The target is the NifB/NifX family molybdenum-iron cluster-binding protein from Gudongella oleilytica.

Target sequence: MRIGIPAEVKDINGPVSNNFGRTQYYFIYDDSNENYEFISNDAANSQGGAGVKAAQLVVDSKAEIVITPQLGENAAAVLNAANVQIYKCEDGTLMENIKLLKDGRLTLLSSIHKGYHGH

Starting nanobody, numbered sequentially along the chain: DVQLVESGGGLVQPGGSLRLSCAASGDIRRFNKLGWYRQAPGKQRELVATILGNGNTKYADSVKGRFTISRDNAKNTVYLQMNSLRPEDTAVYYCNAERPRLSGSGADYWGQGTLVTVSS

A model of the two together, with the target as the first chain:
Amino acid sequence: MRIGIPAEVKDINGPVSNNFGRTQYYFIYDDSNENYEFISNDAANSQGGAGVKAAQLVVDSKAEIVITPQLGENAAAVLNAANVQIYKCEDGTLMENIKLLKDGRLTLLSSIHKGYHGH
Amino acid sequence: DVQLVESGGGLVQPGGSLRLSCAASGDIRRFNKLGWYRQAPGKQRELVATILGNGNTKYADSVKGRFTISRDNAKNTVYLQMNSLRPEDTAVYYCNAERPRLSGSGADYWGQGTLVTVSS
């Protein structure tokens, strides 16, 4: 199972980015083999549609789960259409949030009735 | 750590309706998928319905259009509305909660079941 997390720096012990659509990188963690990569976000400097383009990039990377502090309505629509599950991050690093997810300590970012996100 | 308790089963005539409830002892937002399964005597447990965190649902073909799964995160409860019940719907119904399938994750959570009997 593959997990996507917005990141500003290429460091597994770095913080989660607060800006899903315009973050510099996505940390993509493959739990099946414990491998990871950082993919560059080509949408970070887009004049419009950054959230949609970024979410599509994450879907195309085969992420099945996203961990993020917040998520815009347009990005959420793309992730939800692909059945990507969206968890709210806690304070801590990229890898600390992976551990929290594995321990069942994270919760889904929003209820289904508030526009699919914690906006 | 989380317990699931089903209720709402009973005896009902063909064509009748029942609403099953599954109360969780913890926050159901921890689970990426919630569902109902059933097991008739002498048969394997089968999927009835699932609901994802985004609200997307999936149903067994045998129950489509008759059954509706829903969730209430504030009440930590999952529901199964069963309409137009048939004798072949007779089974023990189980609530299920799945965590993401990750290494080091524990097993899924299951309720003890509630019996639904559809008979004239």

All structures and binding effects here were computed rather than measured, and they may be mistaken.

## Step 1: R29P

With R29P introduced, the predicted affinity of the binder fell sharply. In the parent (the best design so far), Arg29 of CDR1 lay against target Thr107 and shared a backbone hydrogen bond with target Leu108. The variant could not be placed reliably on the target. Proline lacks an amide hydrogen and restricts the backbone, so it may have disrupted that pairing.

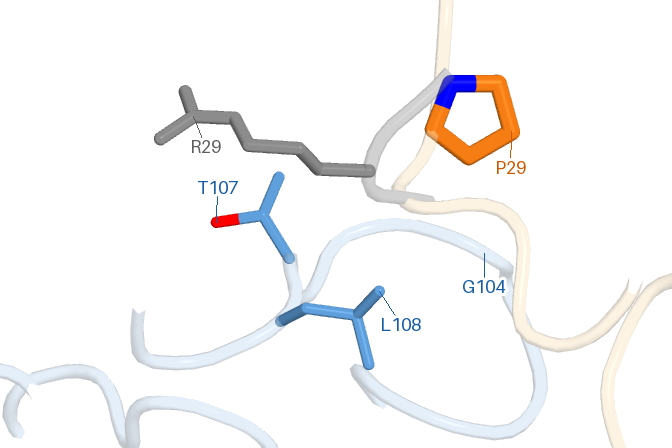
R29P overlaid on the parent's pose near target Gly104, Thr107 and Leu108, with the old side chain gray, the new one orange and target residues blue. In every panel, a dashed line is a polar contact in that particular model; the discussion ignores those that don't recur across predictions.

## Step 2: G104Q

Introducing G104Q brought a decline in predicted binding. The binder's Gly104, in CDR3, had only grazed target Lys102, and glutamine found no lasting partner. Binder Arg30 also lost its hydrogen bond to the backbone of the target's own Gly104.

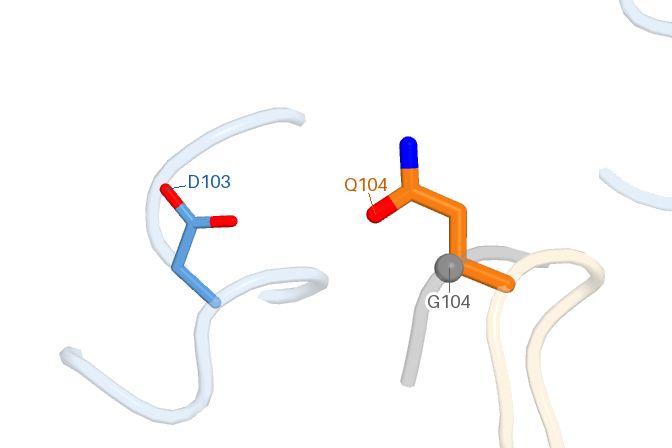
G104Q beside target Asp103.

## Step 3: N32S+L52G+N54H+N56T

Carrying N32S+L52G+N54H+N56T, the binder was predicted to bind far worse than the parent. Asn32 in CDR1 had contacted target Gln85 and Tyr87. In CDR2, Leu52 had rested on target Asn83, Asn54 had hydrogen-bonded to target Asn80 and Asn83, and Asn56 to the same Asn83. No dependable binding geometry emerged, and the loss could not be assigned to any one substitution.

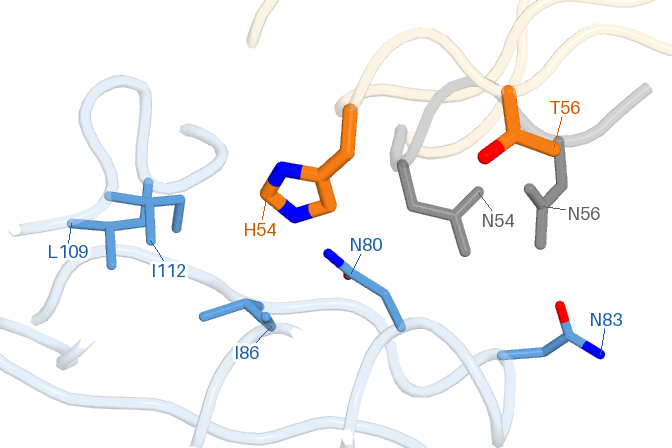
N54H and N56T with target Asn80, Asn83, Ile86, Leu109 and Ile112.

## Step 4: L102I

The binder with L102I was a much weaker predicted hit than the parent. Leu102 of CDR3 had nestled among target Met1, Ile3, Asp31, Leu101 and Lys102, whereas the variant's placement was uncertain. Isoleucine is just as hydrophobic but branches nearer the backbone, which suggested that shape mattered at this site.

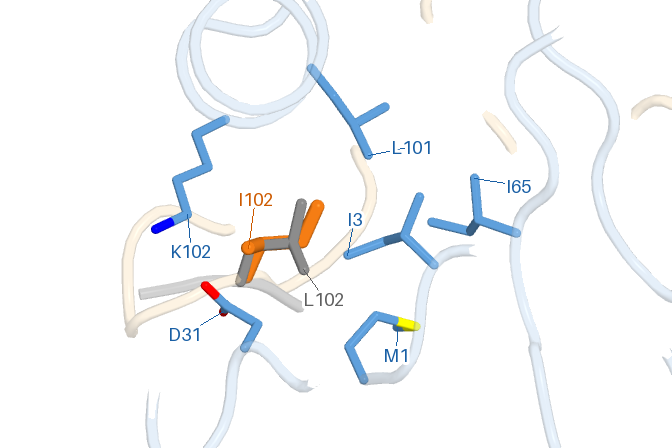
L102I among target Met1, Ile3, Asp31, Ile65, Leu101 and Lys102.

## Step 5: G104I

The binder bearing G104I was expected to engage the target far less tightly than the parent did. No reliable complex was obtained, and the glycine's faint contact with target Lys102 could hardly explain so large a loss. Since glutamine had also fared badly, CDR3 may have needed glycine's backbone freedom here.

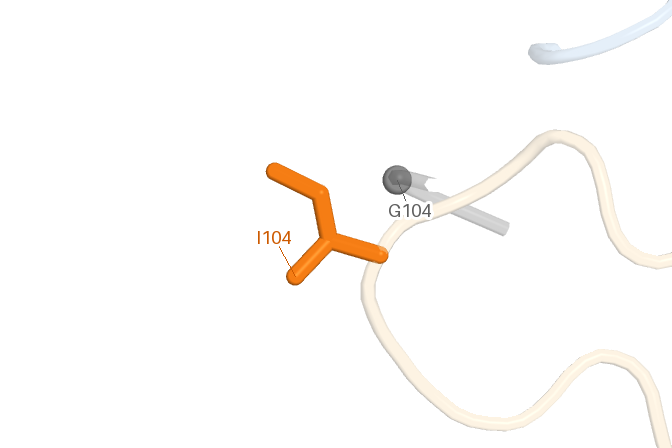
G104I overlaid on the parent's pose, with no target residue near enough to be drawn.

## Step 6: N32Y

With N32Y introduced, the computed affinity rose, and this variant became the parent. Asn32 had touched target Gln85 and made a backbone hydrogen bond to target Tyr87. That bond was absent from this model, but tyrosine kept the first contact and reached target Met1 and Ile65, nonpolar partners that probably suited its ring. Binder Asn54 gained a backbone bond to target Gln85, while binder Pro100 and Leu102 lost contact with target Tyr87 and Met1, respectively.

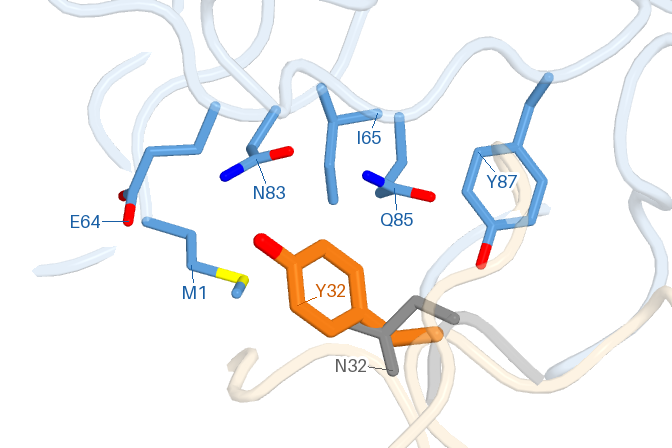
N32Y with target Met1, Glu64, Ile65, Asn83, Gln85 and Tyr87.

## Step 7: S103G

Introducing S103G gave a steep decline in predicted binding. Ser103 of CDR3 had hydrogen-bonded to target Asp31 and Lys102, and glycine kept only the backbone bond to that aspartate. Binder Arg99 and Pro100 picked up contacts, but binder Tyr32 came away from target Met1 and Ile65. Removing the side chain may have loosened the loop and shifted the whole interface.

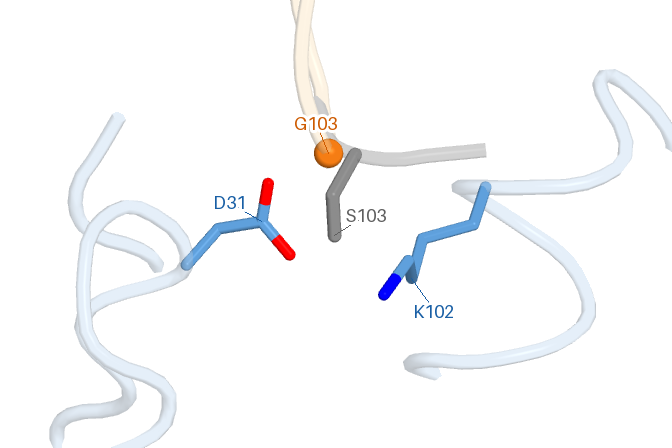
S103G beside target Asp31 and Lys102.

## Step 8: N54Y

Carrying N54Y, the binder was modelled to bind better than the parent and replaced it. Asn54 had made hydrogen bonds involving target Asn80 and Gln85. Tyrosine instead lay against target Asn80, Gln85 and Ile86 and hydrogen-bonded to the backbone of target Ile86 and Leu109. A ring tipped with a hydroxyl could plausibly both cover this surface and reach its polar main-chain groups.

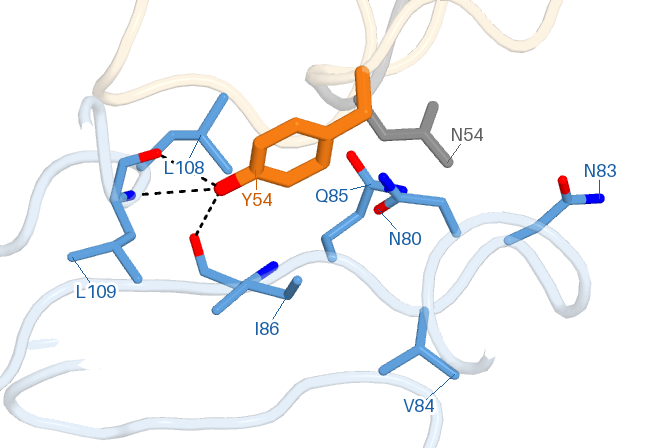
N54Y with target Asn80, Asn83, Val84, Gln85, Ile86, Leu108 and Leu109.

## Step 9: L52S

The binder with L52S was a far weaker predicted hit than the parent. Leu52 had covered target Asn83 and Gln85, while serine merely brushed the glutamine. Binder Tyr32, Asn56 and Pro100 each lost an interaction too, although binder Leu102 regained target Met1. Position 52 seemed to need bulk, even though its partners were polar.

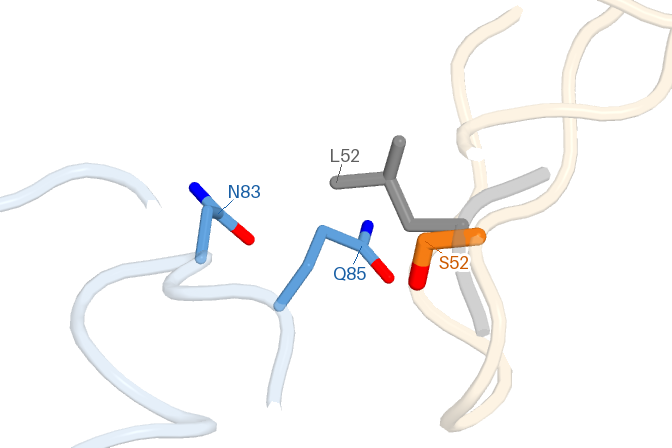
L52S beside target Asn83 and Gln85.

## Step 10: R29M+L52F+R99L+S103R

The binder bearing R29M+L52F+R99L+S103R was predicted to engage the target more tightly than the parent did, and all four substitutions were carried forward. Met29 kept the backbone pairing with target Leu108 and leaned on that residue and target Ser110, to which arginine had hydrogen-bonded. Phe52 retained leucine's partners. In CDR3, Leu99 settled against target Gly104, which arginine had only skimmed.

Arg103 traded serine's side-chain hydrogen bonds for packing against target Asp31 and Ser32, with backbone bonds to target Asp31 and Lys102. Its positive charge may have suited the aspartate, but no substitution could be credited individually.

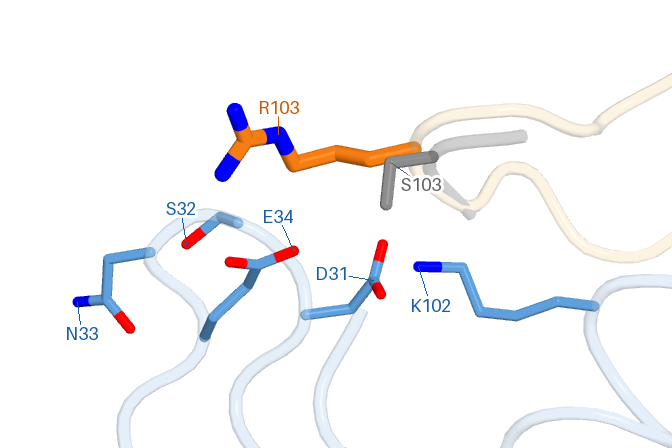
S103R with target Asp31, Ser32, Asn33, Glu34 and Lys102.

## Step 11: S105G

With S105G introduced, the predicted affinity held roughly steady, and the parent was kept. Ser105 of CDR3 had touched target Lys102 and hydrogen-bonded to its backbone, whereas glycine hardly reached it. Those interactions apparently contributed little.

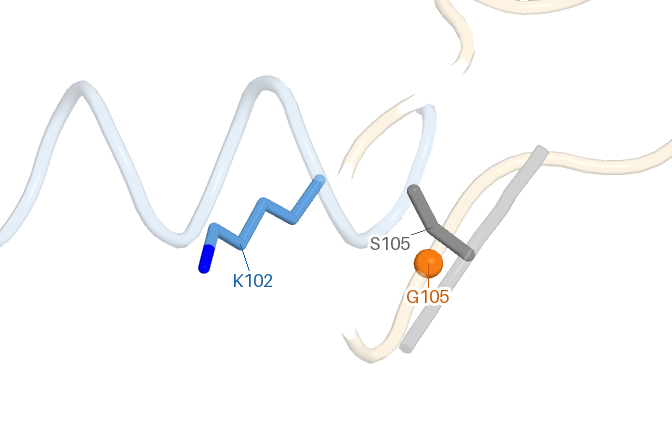
S105G beside target Lys102.

## Step 12: Y32F

Introducing Y32F produced no clear shift in predicted binding, so tyrosine stayed. Both residues contacted target Met1, Ile65 and Gln85, and both made the backbone bond to target Tyr87, which had reappeared in the parent. The hydroxyl therefore looked dispensable.

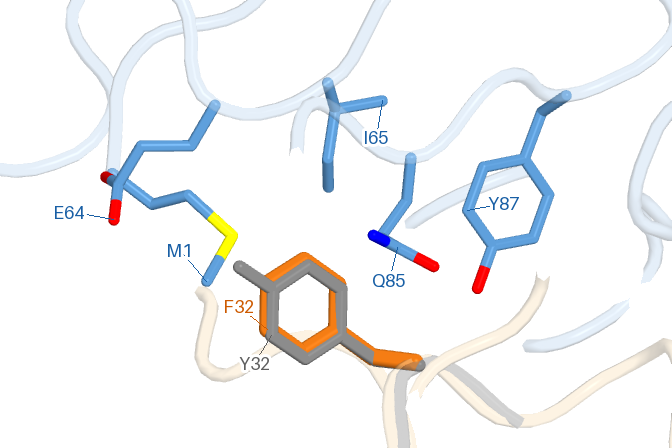
Y32F with target Met1, Glu64, Ile65, Gln85 and Tyr87.

## Step 13: F52W

Carrying F52W, the binder was computed to bind better than the parent and took its place. Tryptophan rested on the same target residues, Asn83 and Gln85, so no new partner explained the gain. Its broader ring may have covered their flat amide groups more fully, consistent with the poor result for serine.

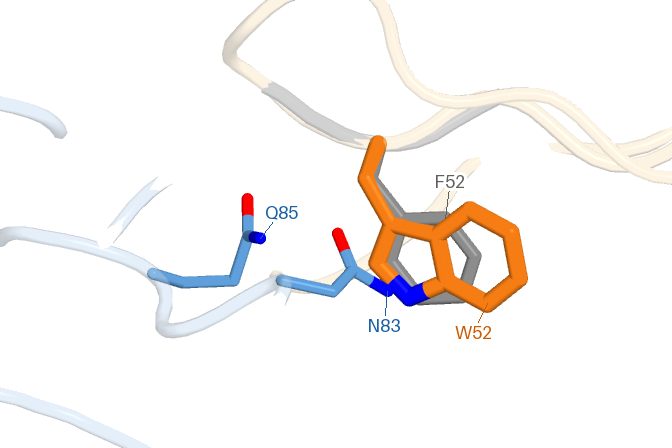
F52W beside target Asn83 and Gln85.

## Step 14: Y32M

The binder with Y32M was a weaker predicted hit than the parent. Methionine preserved the contact with target Met1 and the backbone bond to target Tyr87, but lost target Ile65 and Gln85. A flexible chain presumably spanned this patch less well than an aromatic ring.

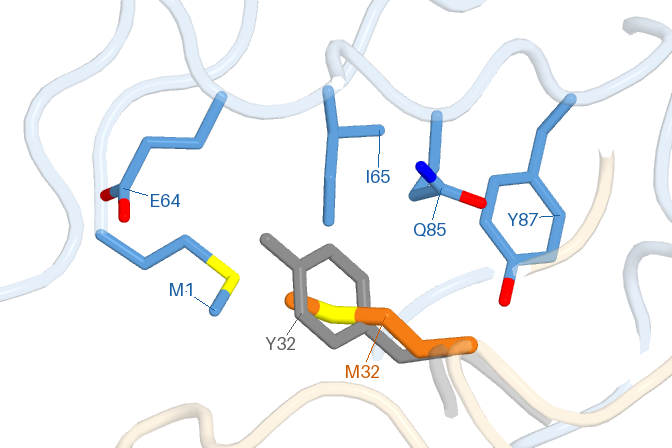
Y32M with target Met1, Glu64, Ile65, Gln85 and Tyr87.

## Step 15: M29I+G53S+Y54V+R103I

The binder bearing M29I+G53S+Y54V+R103I was expected to engage the target much less tightly than the parent did. Met29, Gly53 and Arg103 had made backbone bonds to target Leu108, Gln85 and Asp31, respectively, and Tyr54 had reached target Ile86 and Leu109. The variant had no trustworthy arrangement on the target. Losing the ring or adding branched side chains could have mattered, but the effects were inseparable.

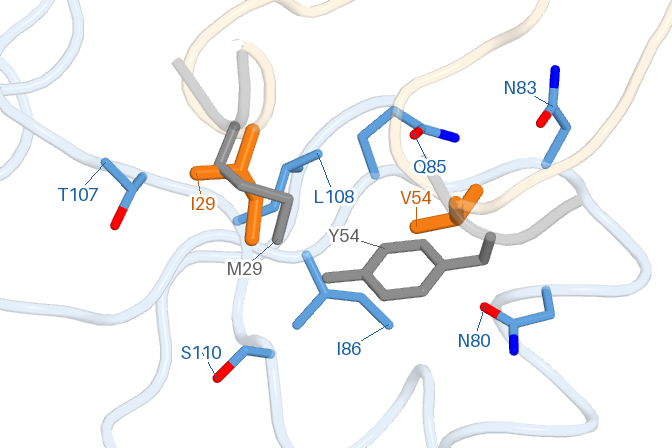
Y54V and M29I overlaid on the parent's pose near target Asn80, Asn83, Gln85, Ile86, Thr107, Leu108 and Ser110.

## Step 16: Y54E

With Y54E introduced, the predicted affinity dropped steeply. Tyr54 had contacted target Asn80, Gln85, Ile86 and Leu108, but glutamate touched only the asparagine and lost both hydrogen bonds to the target backbone. Binder Trp52 also parted from target Asn83 and Gln85. A carboxylate was probably ill suited to this partly nonpolar site.

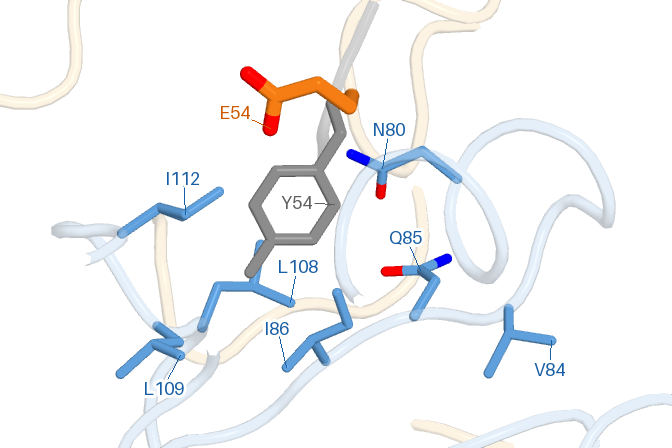
Y54E with target Asn80, Val84, Gln85, Ile86, Leu108, Leu109 and Ile112.

## What the predictions favored

The best design came from step 13 and carried R29M+N32Y+L52W+N54Y+R99L+S103R. It was predicted to bind far better than the starting nanobody, with a confidently modelled interface.

Final sequence: DVQLVESGGGLVQPGGSLRLSCAASGDIMRFYKLGWYRQAPGKQRELVATIWGYGNTKYADSVKGRFTISRDNAKNTVYLQMNSLRPEDTAVYYCNAELPRLRGSGADYWGQGTLVTVSS

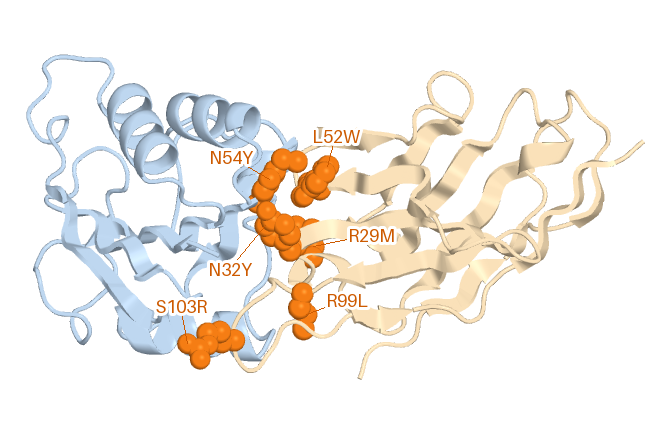
The final complex, with the target pale blue, the binder pale orange and side chains that differ from the start as orange spheres.

The predictions favored aromatic side chains around the target strand from Gln85 to Tyr87. Binder position 32 took tyrosine or phenylalanine against target Met1 and Ile65, position 52 did best with tryptophan over target Asn83 and Gln85, and position 54 preferred tyrosine reaching target Ile86 and Leu109. Backbone hydrogen bonds from binder positions 29, 30, 32 and 53 accompanied this packing.

In CDR3, the models favored leucine at 102 beside target Met1 and Leu101, a side chain at 103 to meet target Asp31, and glycine at 104, while 105 tolerated serine or glycine. Binder Met29, Leu99 and Arg103 were supported only as part of a group. The single changes to avoid, by these predictions, were proline at 29, methionine at 32, serine at 52, glutamate at 54, isoleucine at 102, glycine at 103, and glutamine or isoleucine at 104.